Scientist: The target is an Immunity 22 family protein, possibly a single domain of it. Which site are we looking at?

Colleague: A stretch of loops and neighbouring helices, rich in acidic residues. All structures and binding outcomes here are computer predictions, not measurements.

Scientist: The target sequence is MENRVHLWIGSNFSSEEEYTYYFELDYSEEDGIDSPNYRVCGFCKDLGIVWYDEDFIGVIPRFDNNVTLDEILVDAAVDESEISFIKAKCEELGIKSANAIFWYQDPELVIKNSDNQTYNNLHYVGEYNGD

The starting antibody Fv is VH: EVQLQQSGPELVQPGASVKISCKTSGYIEALPSMHWVKQSHGKSLEWIGGINPNSDVTSYKQSFKDKATLTVDKSSSTAYMELNSLTSEDSAVYYCATLGLEYWGQGTLVTVSA VL: DILLTQSPAILSVSPGERVSFSCRASQSVERSVHWFQQRINGSPRLLIEYATILTSGIPSRFSGSGSGTDFTLTINSVESEDIADYYCQQTKGSTITFGSGTKLEIK

Computed backbone of the complex, before any changes:
């Protein structure tokens, strides 16, 4: 089966600490996710889940400034045949340039998204075949 | 948009127990946790403990482990805190709160007669 | 327990002024500091989580900064509705603790 990835693209110029904290899972609780003190990270909160698999997320360093869609997509874990579809979706969302991108491979994840919802200030651009 | 409705004020004698309720507007199972906080008159906030309504796992501040008992009734979507062996030092407003303490109940005044 | 020291105990400012609230932790709490507003007779209201993240529905005049042991809540231009007590909270330790609070008064 072809792998499928969920993709987010946008602009986020917060500090590196703030940007990466959004994804940080809480391993500190003895009872894990069962503990009332377990911290649900920002990514999980936006997805409506309590835990994601760190082995299947791609979070690459942001650019200092917005770059073209071709530049932002260079290292994305999507099949090359998907690039034109991704760019078309970005145009539909009004995304002409971006400095940030991440993806998550979970074929069972269903994203209940509106065009106004953001994920760490990025927009969900869809699910695509991975490379 | 969680609403938390607490039970009304309590006037109790030293040595008694009290059970405070916190009813959620939706299913309590949808919440990751329920926490309880004490505020004595004119003083700061003090965390008592928390409970995960799905696992029933509790965590208590050490000073409250023998004082407070946290429970959840899923069928009524209500969290409870029982305080035992009350003294005048337990006179305070008690809050329930959830979702990283973003949503708070209105508070329950407990007065232990001197 | 991790102690949170807030200073000063009382701030008295005029409308439109910039004000800053200080919170110092007895040991590093990394970014796990949160700020609350409590108006008279009200429940606490979450303003800032994880040192810098503005809670949904909180006016943009509120901001937070800091990491480690020193944290600051700032109101860029104080309004009369901001009369309240302000508390910092840490969640890094095994127990949750709050600071003693700072009262904001508006002249």
């Amino acid at each position: 089966m072809e792998n499928r990835v969920h993709l987010w693209i946008g602009s986020n110029f917060s500090s590196e600490e703030e940007y990466t904290y959004y994804f940080e899972l809480d391993y500190s609780e003895e009872d894990g996710i069962d503990s009332p003190n377990y911290r649900v990270c920002g990514f999980c909160k936006d997805l409506g889940i309590v835990w994601y698999d760190e082995d299947f997320i791609g979070v690459i360093p942001r650019f200092d400034n917005n770059v073209t869609l071709d530049e932002i997509l260079v290292d994305a874990a999507v099949d090359e045949s998907e690039i034109s579809f991704i760019k078309a979706k970005c145009e539909e969302l009004g995304i002409k340039s971006a400095n940030a991108i991440f993806w998550y491979q979970d074929p069972e994840l269903v994203i209940k998204n509106s065009d106004n919802q953001t994920y760490n200030n990025l927009h969900y651009v869809g699910e695509y075949n991975g490379d | 948009e969680v609403q938390l409705q607490q039970s009304g004020p309590e006037l109790v004698q030293p040595g008694a127990s009290v059970k405070i309720s916190c009813k959620t507007s939706g299913y309590i199972e949808a919440l990751p946790s329920m926490h309880w906080v004490k505020q004595s008159h004119g003083k700061s906030l003090e965390w008592i403990g928390g409970i995960n309504p799905n696992s029933d796992v509790t965590s208590y501040k050490q000073s409250f482990k023998d004082k407070a008992t946290l429970t959840v009734d899923k069928s009524s979507s209500t969290a409870y805190m029982e305080l035992n062996s009350l003294t005048s030092e337990d006179s305070a407003v008690y809050y329930c709160a959830t979702l990283g303490l973003e949503y708070w109940g209105q508070g329950t005044l407990v007065t232990v007669s001197a | 327990d991790i102690l949170l020291t807030q200073s000063p105990a009382i701030l008295s400012v005029s409308p439109g002024e910039r004000v800053s609230f200080s919170c110092r932790a007895s040991q590093s709490v990394e970014r796990s500091v949160h700020w609350f507003q409590q108006r008279i007779n009200g429940s606490p209201r979450l303003l800032i989580e994880y040192a810098t993240i503005l809670t949904s529905g909180i006016p943009s005049r509120f901001s937070g900064s800091g990491s480690g042991t020193d944290f600051t809540l700032t109101i860029n231009s104080v309004e009369s509705e901001d009369i309240a007590d302000y508390y910092c909270q840490q969640t890094k330790g095994s127990t949750i603790t709050f600071g003693s609070g700072t009262k904001l008064e508006i002249k």

Each chain is numbered sequentially. H: and L: mark the heavy and light chains, and unprefixed residues are the target's. In round one, can H:Glu29 to Gly with H:Pro53 to Val be regarded as beneficial?

Colleague: Yes, the prediction improves, and both are kept. Neither old residue had steady contact, and H:Gly29 only grazes Gly48. Elsewhere, H:Asn52 gains a hydrogen bond to the Ser35 backbone and the H:Leu99 backbone gains one to Lys45, although H:Ser59 loses its bond to Asn37. The loops may settle differently, but neither edit can be credited alone.

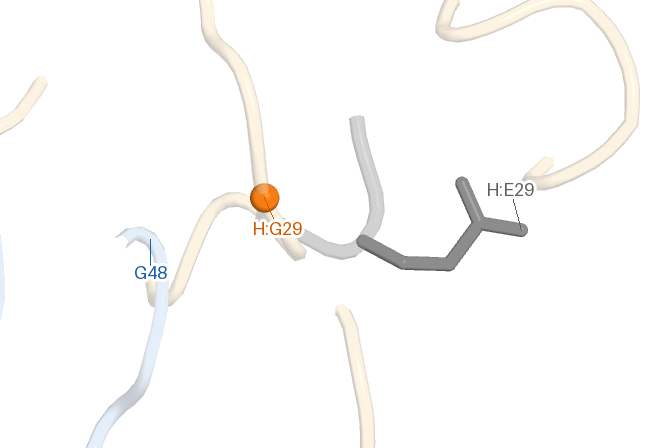
H:Glu29 to Gly near Gly48, old binder overlaid on the new pose, with the old side chain gray, the new orange and target residues blue. The close-ups each come from a single predicted structure, whose polar contacts are dashed; the text counts only contacts that most of the models share.

Scientist: Could H:Gly29 to Tyr with H:Val57 to Lys weaken the interaction?

Colleague: Unlikely; predicted binding stays similar, so neither is kept. H:Lys57 trades valine's packing on Pro36 for contact with Asp34 and a salt bridge to Asp31, while H:Tyr29 finds no steady partner.

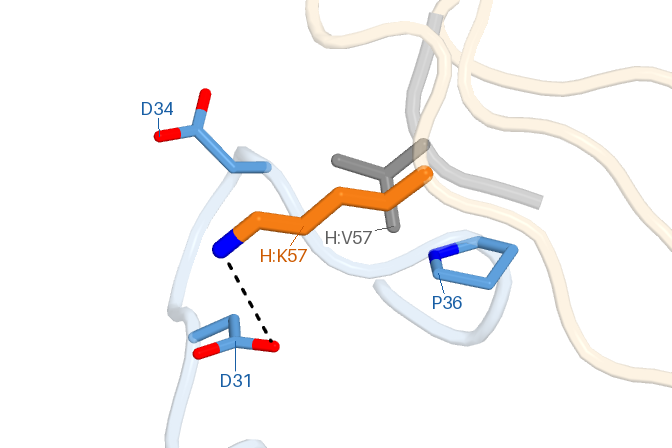
H:Val57 to Lys beside Asp31, Asp34 and Pro36.

Scientist: Is binding diminished with H:Asn52 to Ile?

Colleague: Yes, greatly, in the model. Asparagine hydrogen-bonds to the backbone of Ile33, Asp34 and Ser35. Isoleucine still packs against this loop but has no polar group to bond with it. H:Ser33 and H:Ser55 lose their hydrogen bonds too.

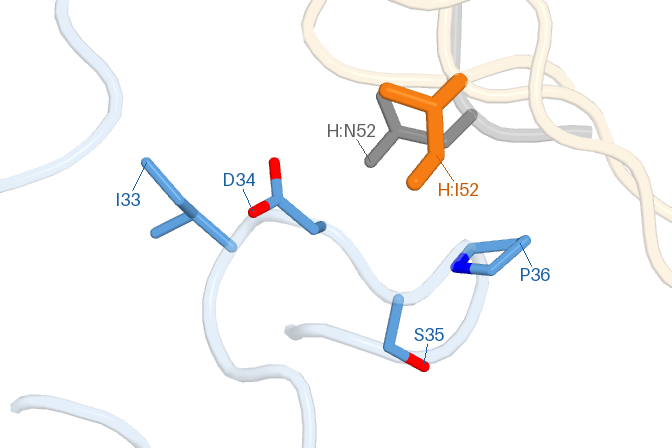
H:Asn52 to Ile against Ile33 through Pro36.

Scientist: Does H:Tyr27 to Trp with L:Ile53 to Val help or hurt?

Colleague: It hurts predicted binding. Tryptophan loses tyrosine's light contacts around Lys45 and Gly48. The shorter valine keeps Tyr21 but no longer reaches Glu17 or Glu18. The pose shifts and H:Leu99 releases Lys45; either edit could be responsible.

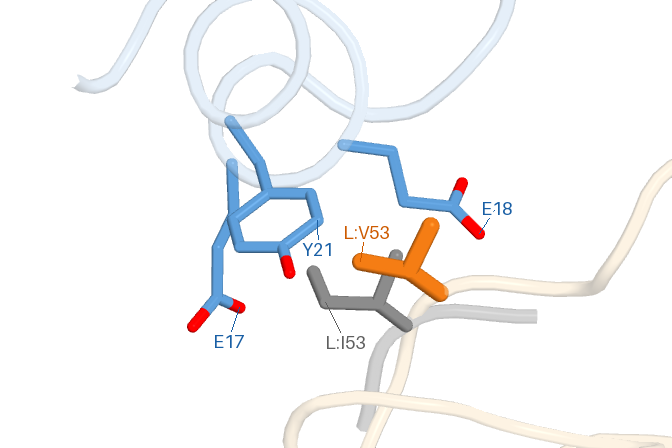
L:Ile53 to Val near Glu17, Glu18 and Tyr21.

Scientist: Would H:Ser59 to Tyr with L:Arg31 to Lys bind any differently from the best design so far?

Colleague: Yes, more weakly, as modelled. Where serine only brushed the target, tyrosine packs on Pro36 and bonds to the Asp34 backbone. However, H:Asn52 loses its own bond there, and H:Ser33 leaves Pro36. L:Lys31, though still positive, loses arginine's salt bridge to Glu17.

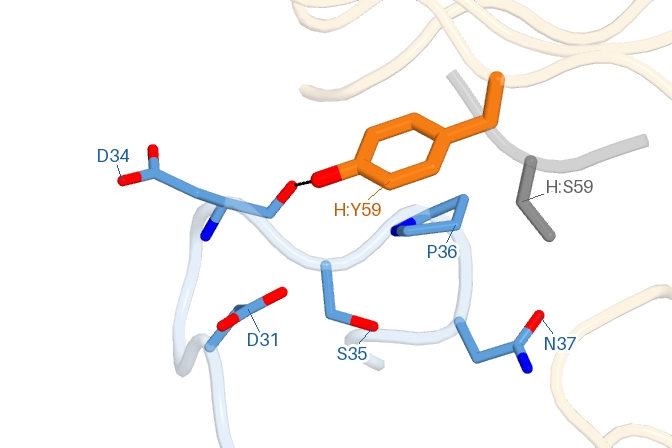
H:Ser59 to Tyr near Asp34, Pro36 and Asn37.

Scientist: Can H:Ser33 to Arg be considered beneficial?

Colleague: No, it is predicted to be highly detrimental. Serine sits against Pro36 and bonds to its backbone. With arginine, no reliable binding arrangement emerges, perhaps because the long side chain has no room.

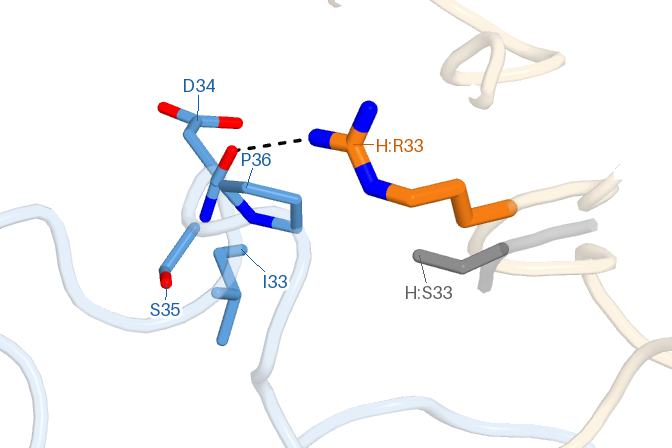
H:Ser33 to Arg beside Ile33 through Pro36.

Scientist: Could H:Gly50 to Asp weaken the interaction?

Colleague: Yes, it is expected to weaken it severely. Glycine lies just within reach of Pro36, and the aspartate variant cannot be placed with confidence. Added bulk or a buried charge could explain that.

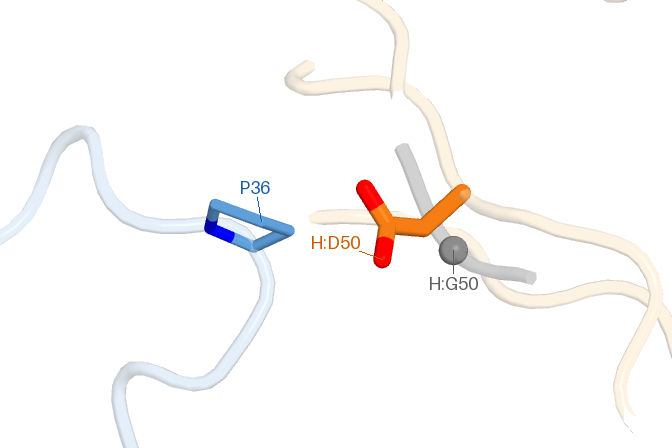
H:Gly50 to Asp next to Pro36.

Scientist: Is binding diminished in the H:Leu99 to Trp variant?

Colleague: Yes, predicted binding falls. Leucine, in CDR-H3, packs on Lys45 and bonds to it through the main chain. Tryptophan also reaches Arg39, Val40 and the Tyr38 backbone, but the Lys45 bond goes, as do the H:Asn52 bond to Ser35 and the L:Thr52 bond to Glu17. Its bulk seems to disturb contacts elsewhere.

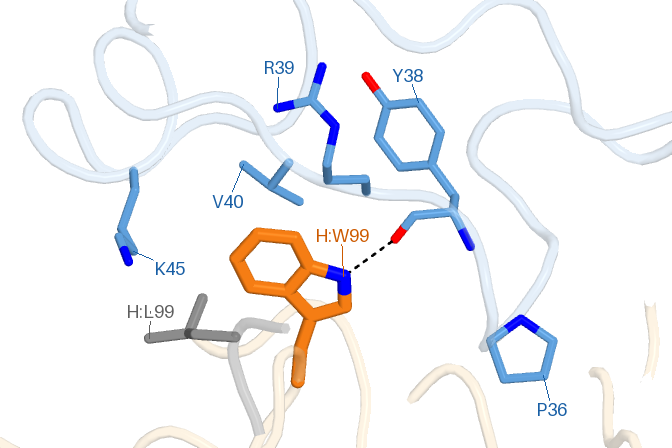
H:Leu99 to Trp among Tyr38, Arg39, Val40 and Lys45.

Scientist: Does H:Ser55 to Asp help or hurt?

Colleague: It hurts badly in the prediction. Serine rests on Asp34 and bonds to its backbone. The variant has no dependable pose, plausibly because the two carboxylates repel.

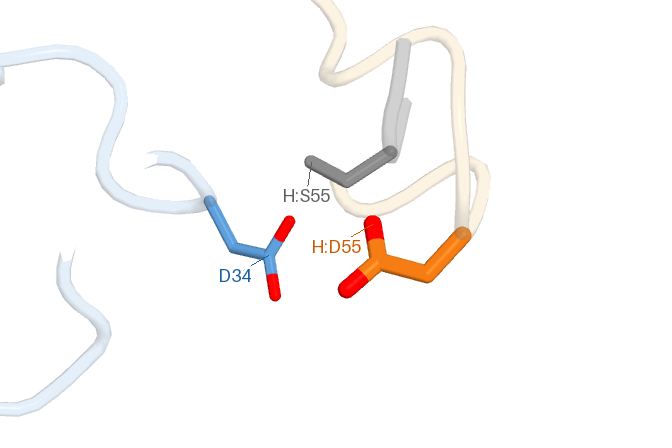
H:Ser55 to Asp beside Asp34.

Scientist: Would H:Ile28 to Tyr with H:Gly50 to Asn change binding?

Colleague: Yes, it is predicted to be far weaker, with no convincing complex. Isoleucine had packed on Leu47 and Gly48. Both replacements of H:Gly50 fare poorly, which suggests crowding near Pro36, though the tyrosine may contribute here.

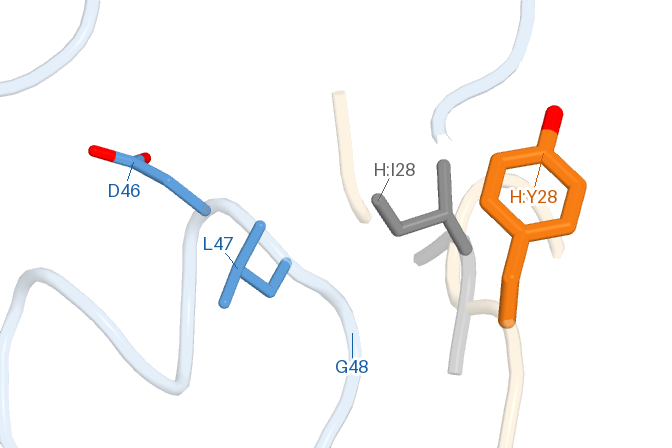
H:Ile28 to Tyr near Asp46, Leu47 and Gly48.

Scientist: Can L:Thr52 to Lys with L:Ile53 to Arg be regarded as beneficial?

Colleague: No, the model finds the pair detrimental. Lysine turns threonine's hydrogen bond with Glu17 into a salt bridge, but arginine gives up isoleucine's packing on Glu17, Glu18 and Tyr21. The L:Leu54 backbone also loses Glu18. Matching charges apparently cannot make up for that fit.

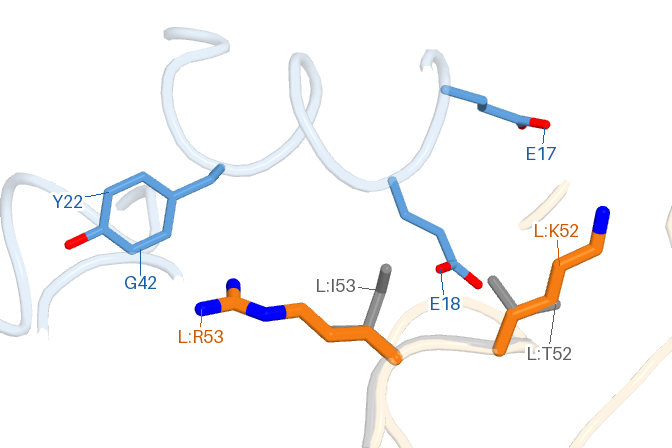
L:Thr52 to Lys and L:Ile53 to Arg near Glu17 and Glu18, old binder overlaid on the new pose.

Scientist: Could H:Val57 to Lys, by itself, weaken the interaction?

Colleague: Unlikely; it is predicted to strengthen it, and is kept. Lysine again leaves Pro36 to lie against Asp34 and pair with Asp31, suiting this acidic loop. That implies H:Tyr29 cancelled the benefit in round two.

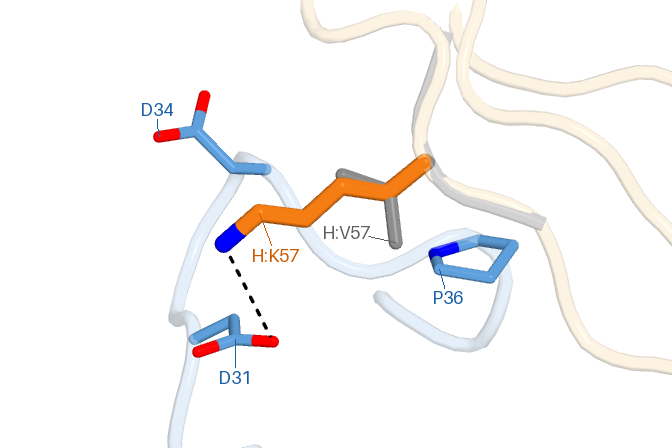
H:Val57 to Lys near Asp31, Asp34 and Pro36.

Scientist: Is binding diminished with H:Gly29 to Ser and H:Asn52 to Ile?

Colleague: Yes, sharply in the model, and the pose becomes uncertain. Glycine only skimmed Gly48, whereas asparagine held the loop's backbone. H:Ile52 was already damaging alone, so it is the likelier cause.

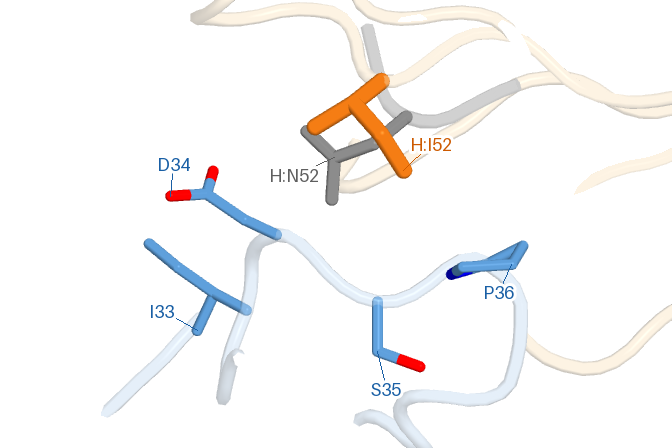
H:Asn52 to Ile beside Ile33 through Pro36.

Scientist: Does H:His35 to Thr help or hurt?

Colleague: It is predicted to hurt. Histidine hydrogen-bonds to the Pro36 backbone. Threonine is polar too, but makes no steady contact, probably because it is too short.

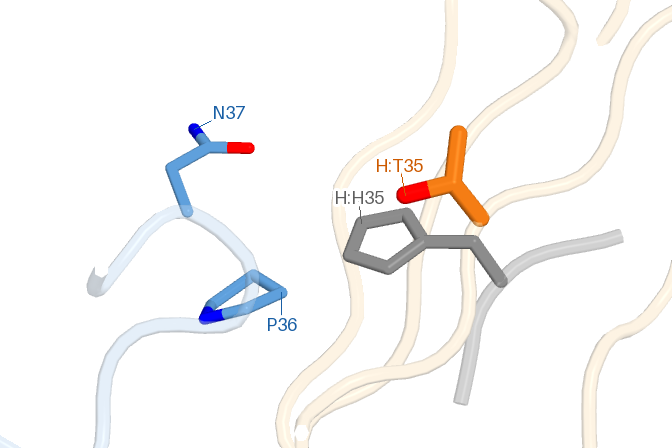
H:His35 to Thr near Pro36 and Asn37.

Scientist: Would H:Gly100 to Asn bind any differently from the best design so far?

Colleague: Yes, more strongly by prediction, so it is kept. Glycine had no steady contact, while asparagine packs on Arg39 and bonds to the Val40 backbone, apparently filling unused space. L:His34 and L:Tyr50 also gain contacts with Arg39, and the L:Ser94 backbone bonds to Asn37.

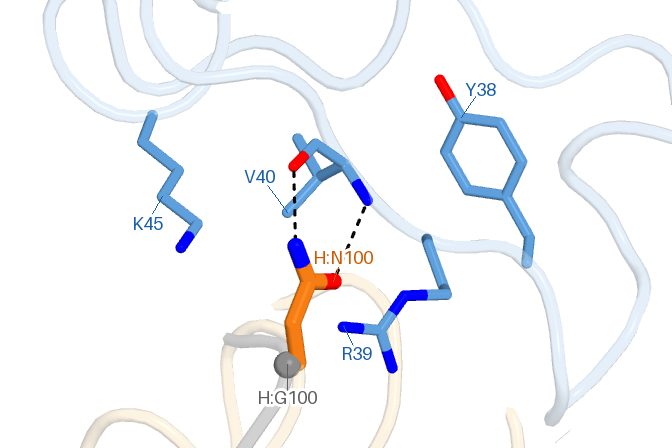
H:Gly100 to Asn among Tyr38, Arg39, Val40 and Lys45.

Scientist: Can H:Ile28 to Thr with L:Thr52 to Ser be considered beneficial?

Colleague: No, the pair is inconsequential for predicted binding and is not kept. Serine preserves the hydroxyl bond to Glu17. H:Thr28 loses the packing on Leu47 and Gly48, and L:Tyr50 leaves Arg39. The contacts don't explain why this costs so little.

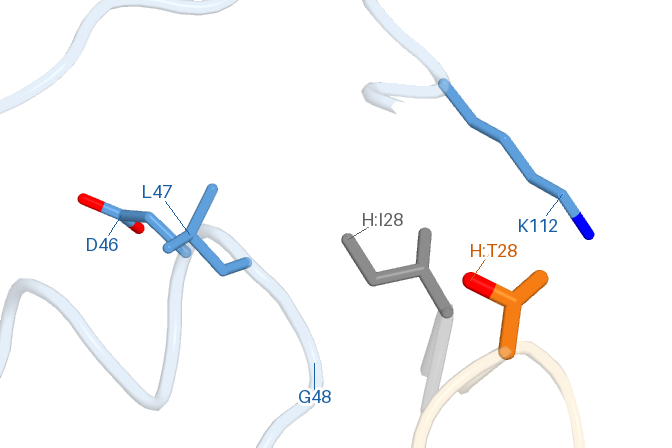
H:Ile28 to Thr near Leu47 and Gly48.

Scientist: Which design is best overall?

Colleague: The one combining H:Glu29 to Gly, H:Pro53 to Val, H:Val57 to Lys and H:Gly100 to Asn. It has a confidently modelled interface and far better predicted binding than the start.

Its sequence is VH: EVQLQQSGPELVQPGASVKISCKTSGYIGALPSMHWVKQSHGKSLEWIGGINVNSDKTSYKQSFKDKATLTVDKSSSTAYMELNSLTSEDSAVYYCATLNLEYWGQGTLVTVSA VL: DILLTQSPAILSVSPGERVSFSCRASQSVERSVHWFQQRINGSPRLLIEYATILTSGIPSRFSGSGSGTDFTLTINSVESEDIADYYCQQTKGSTITFGSGTKLEIK

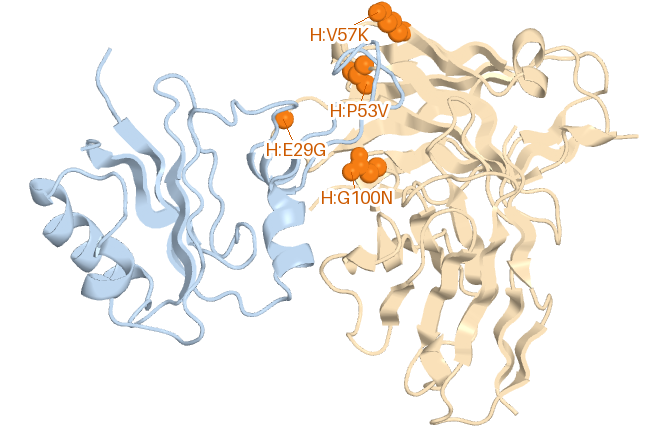
The final complex, target pale blue and binder pale orange, with changed side chains as orange spheres.

Scientist: What does this target want from a binder?

Colleague: The predictions favor hydrogen bonds to the backbone from Ile33 to Pro36, supplied by H:Ser33, H:His35, H:Asn52 and H:Ser55, with glycine leaving room at H:50 and a positive H:Lys57 facing Asp31. In CDR-H3, they favor leucine at H:99 against Lys45 and asparagine at H:100 against Arg39 and Val40.

On the light chain, with less certainty because the edits came in pairs, they favor L:Arg31 and a hydroxyl at L:52 for Glu17, and L:Ile53 packed against Glu17, Glu18 and Tyr21.

They disfavor bulk at H:33, H:50 or H:99, an acid beside Asp34, and trading away established hydrogen bonds or close packing for greater size or charge.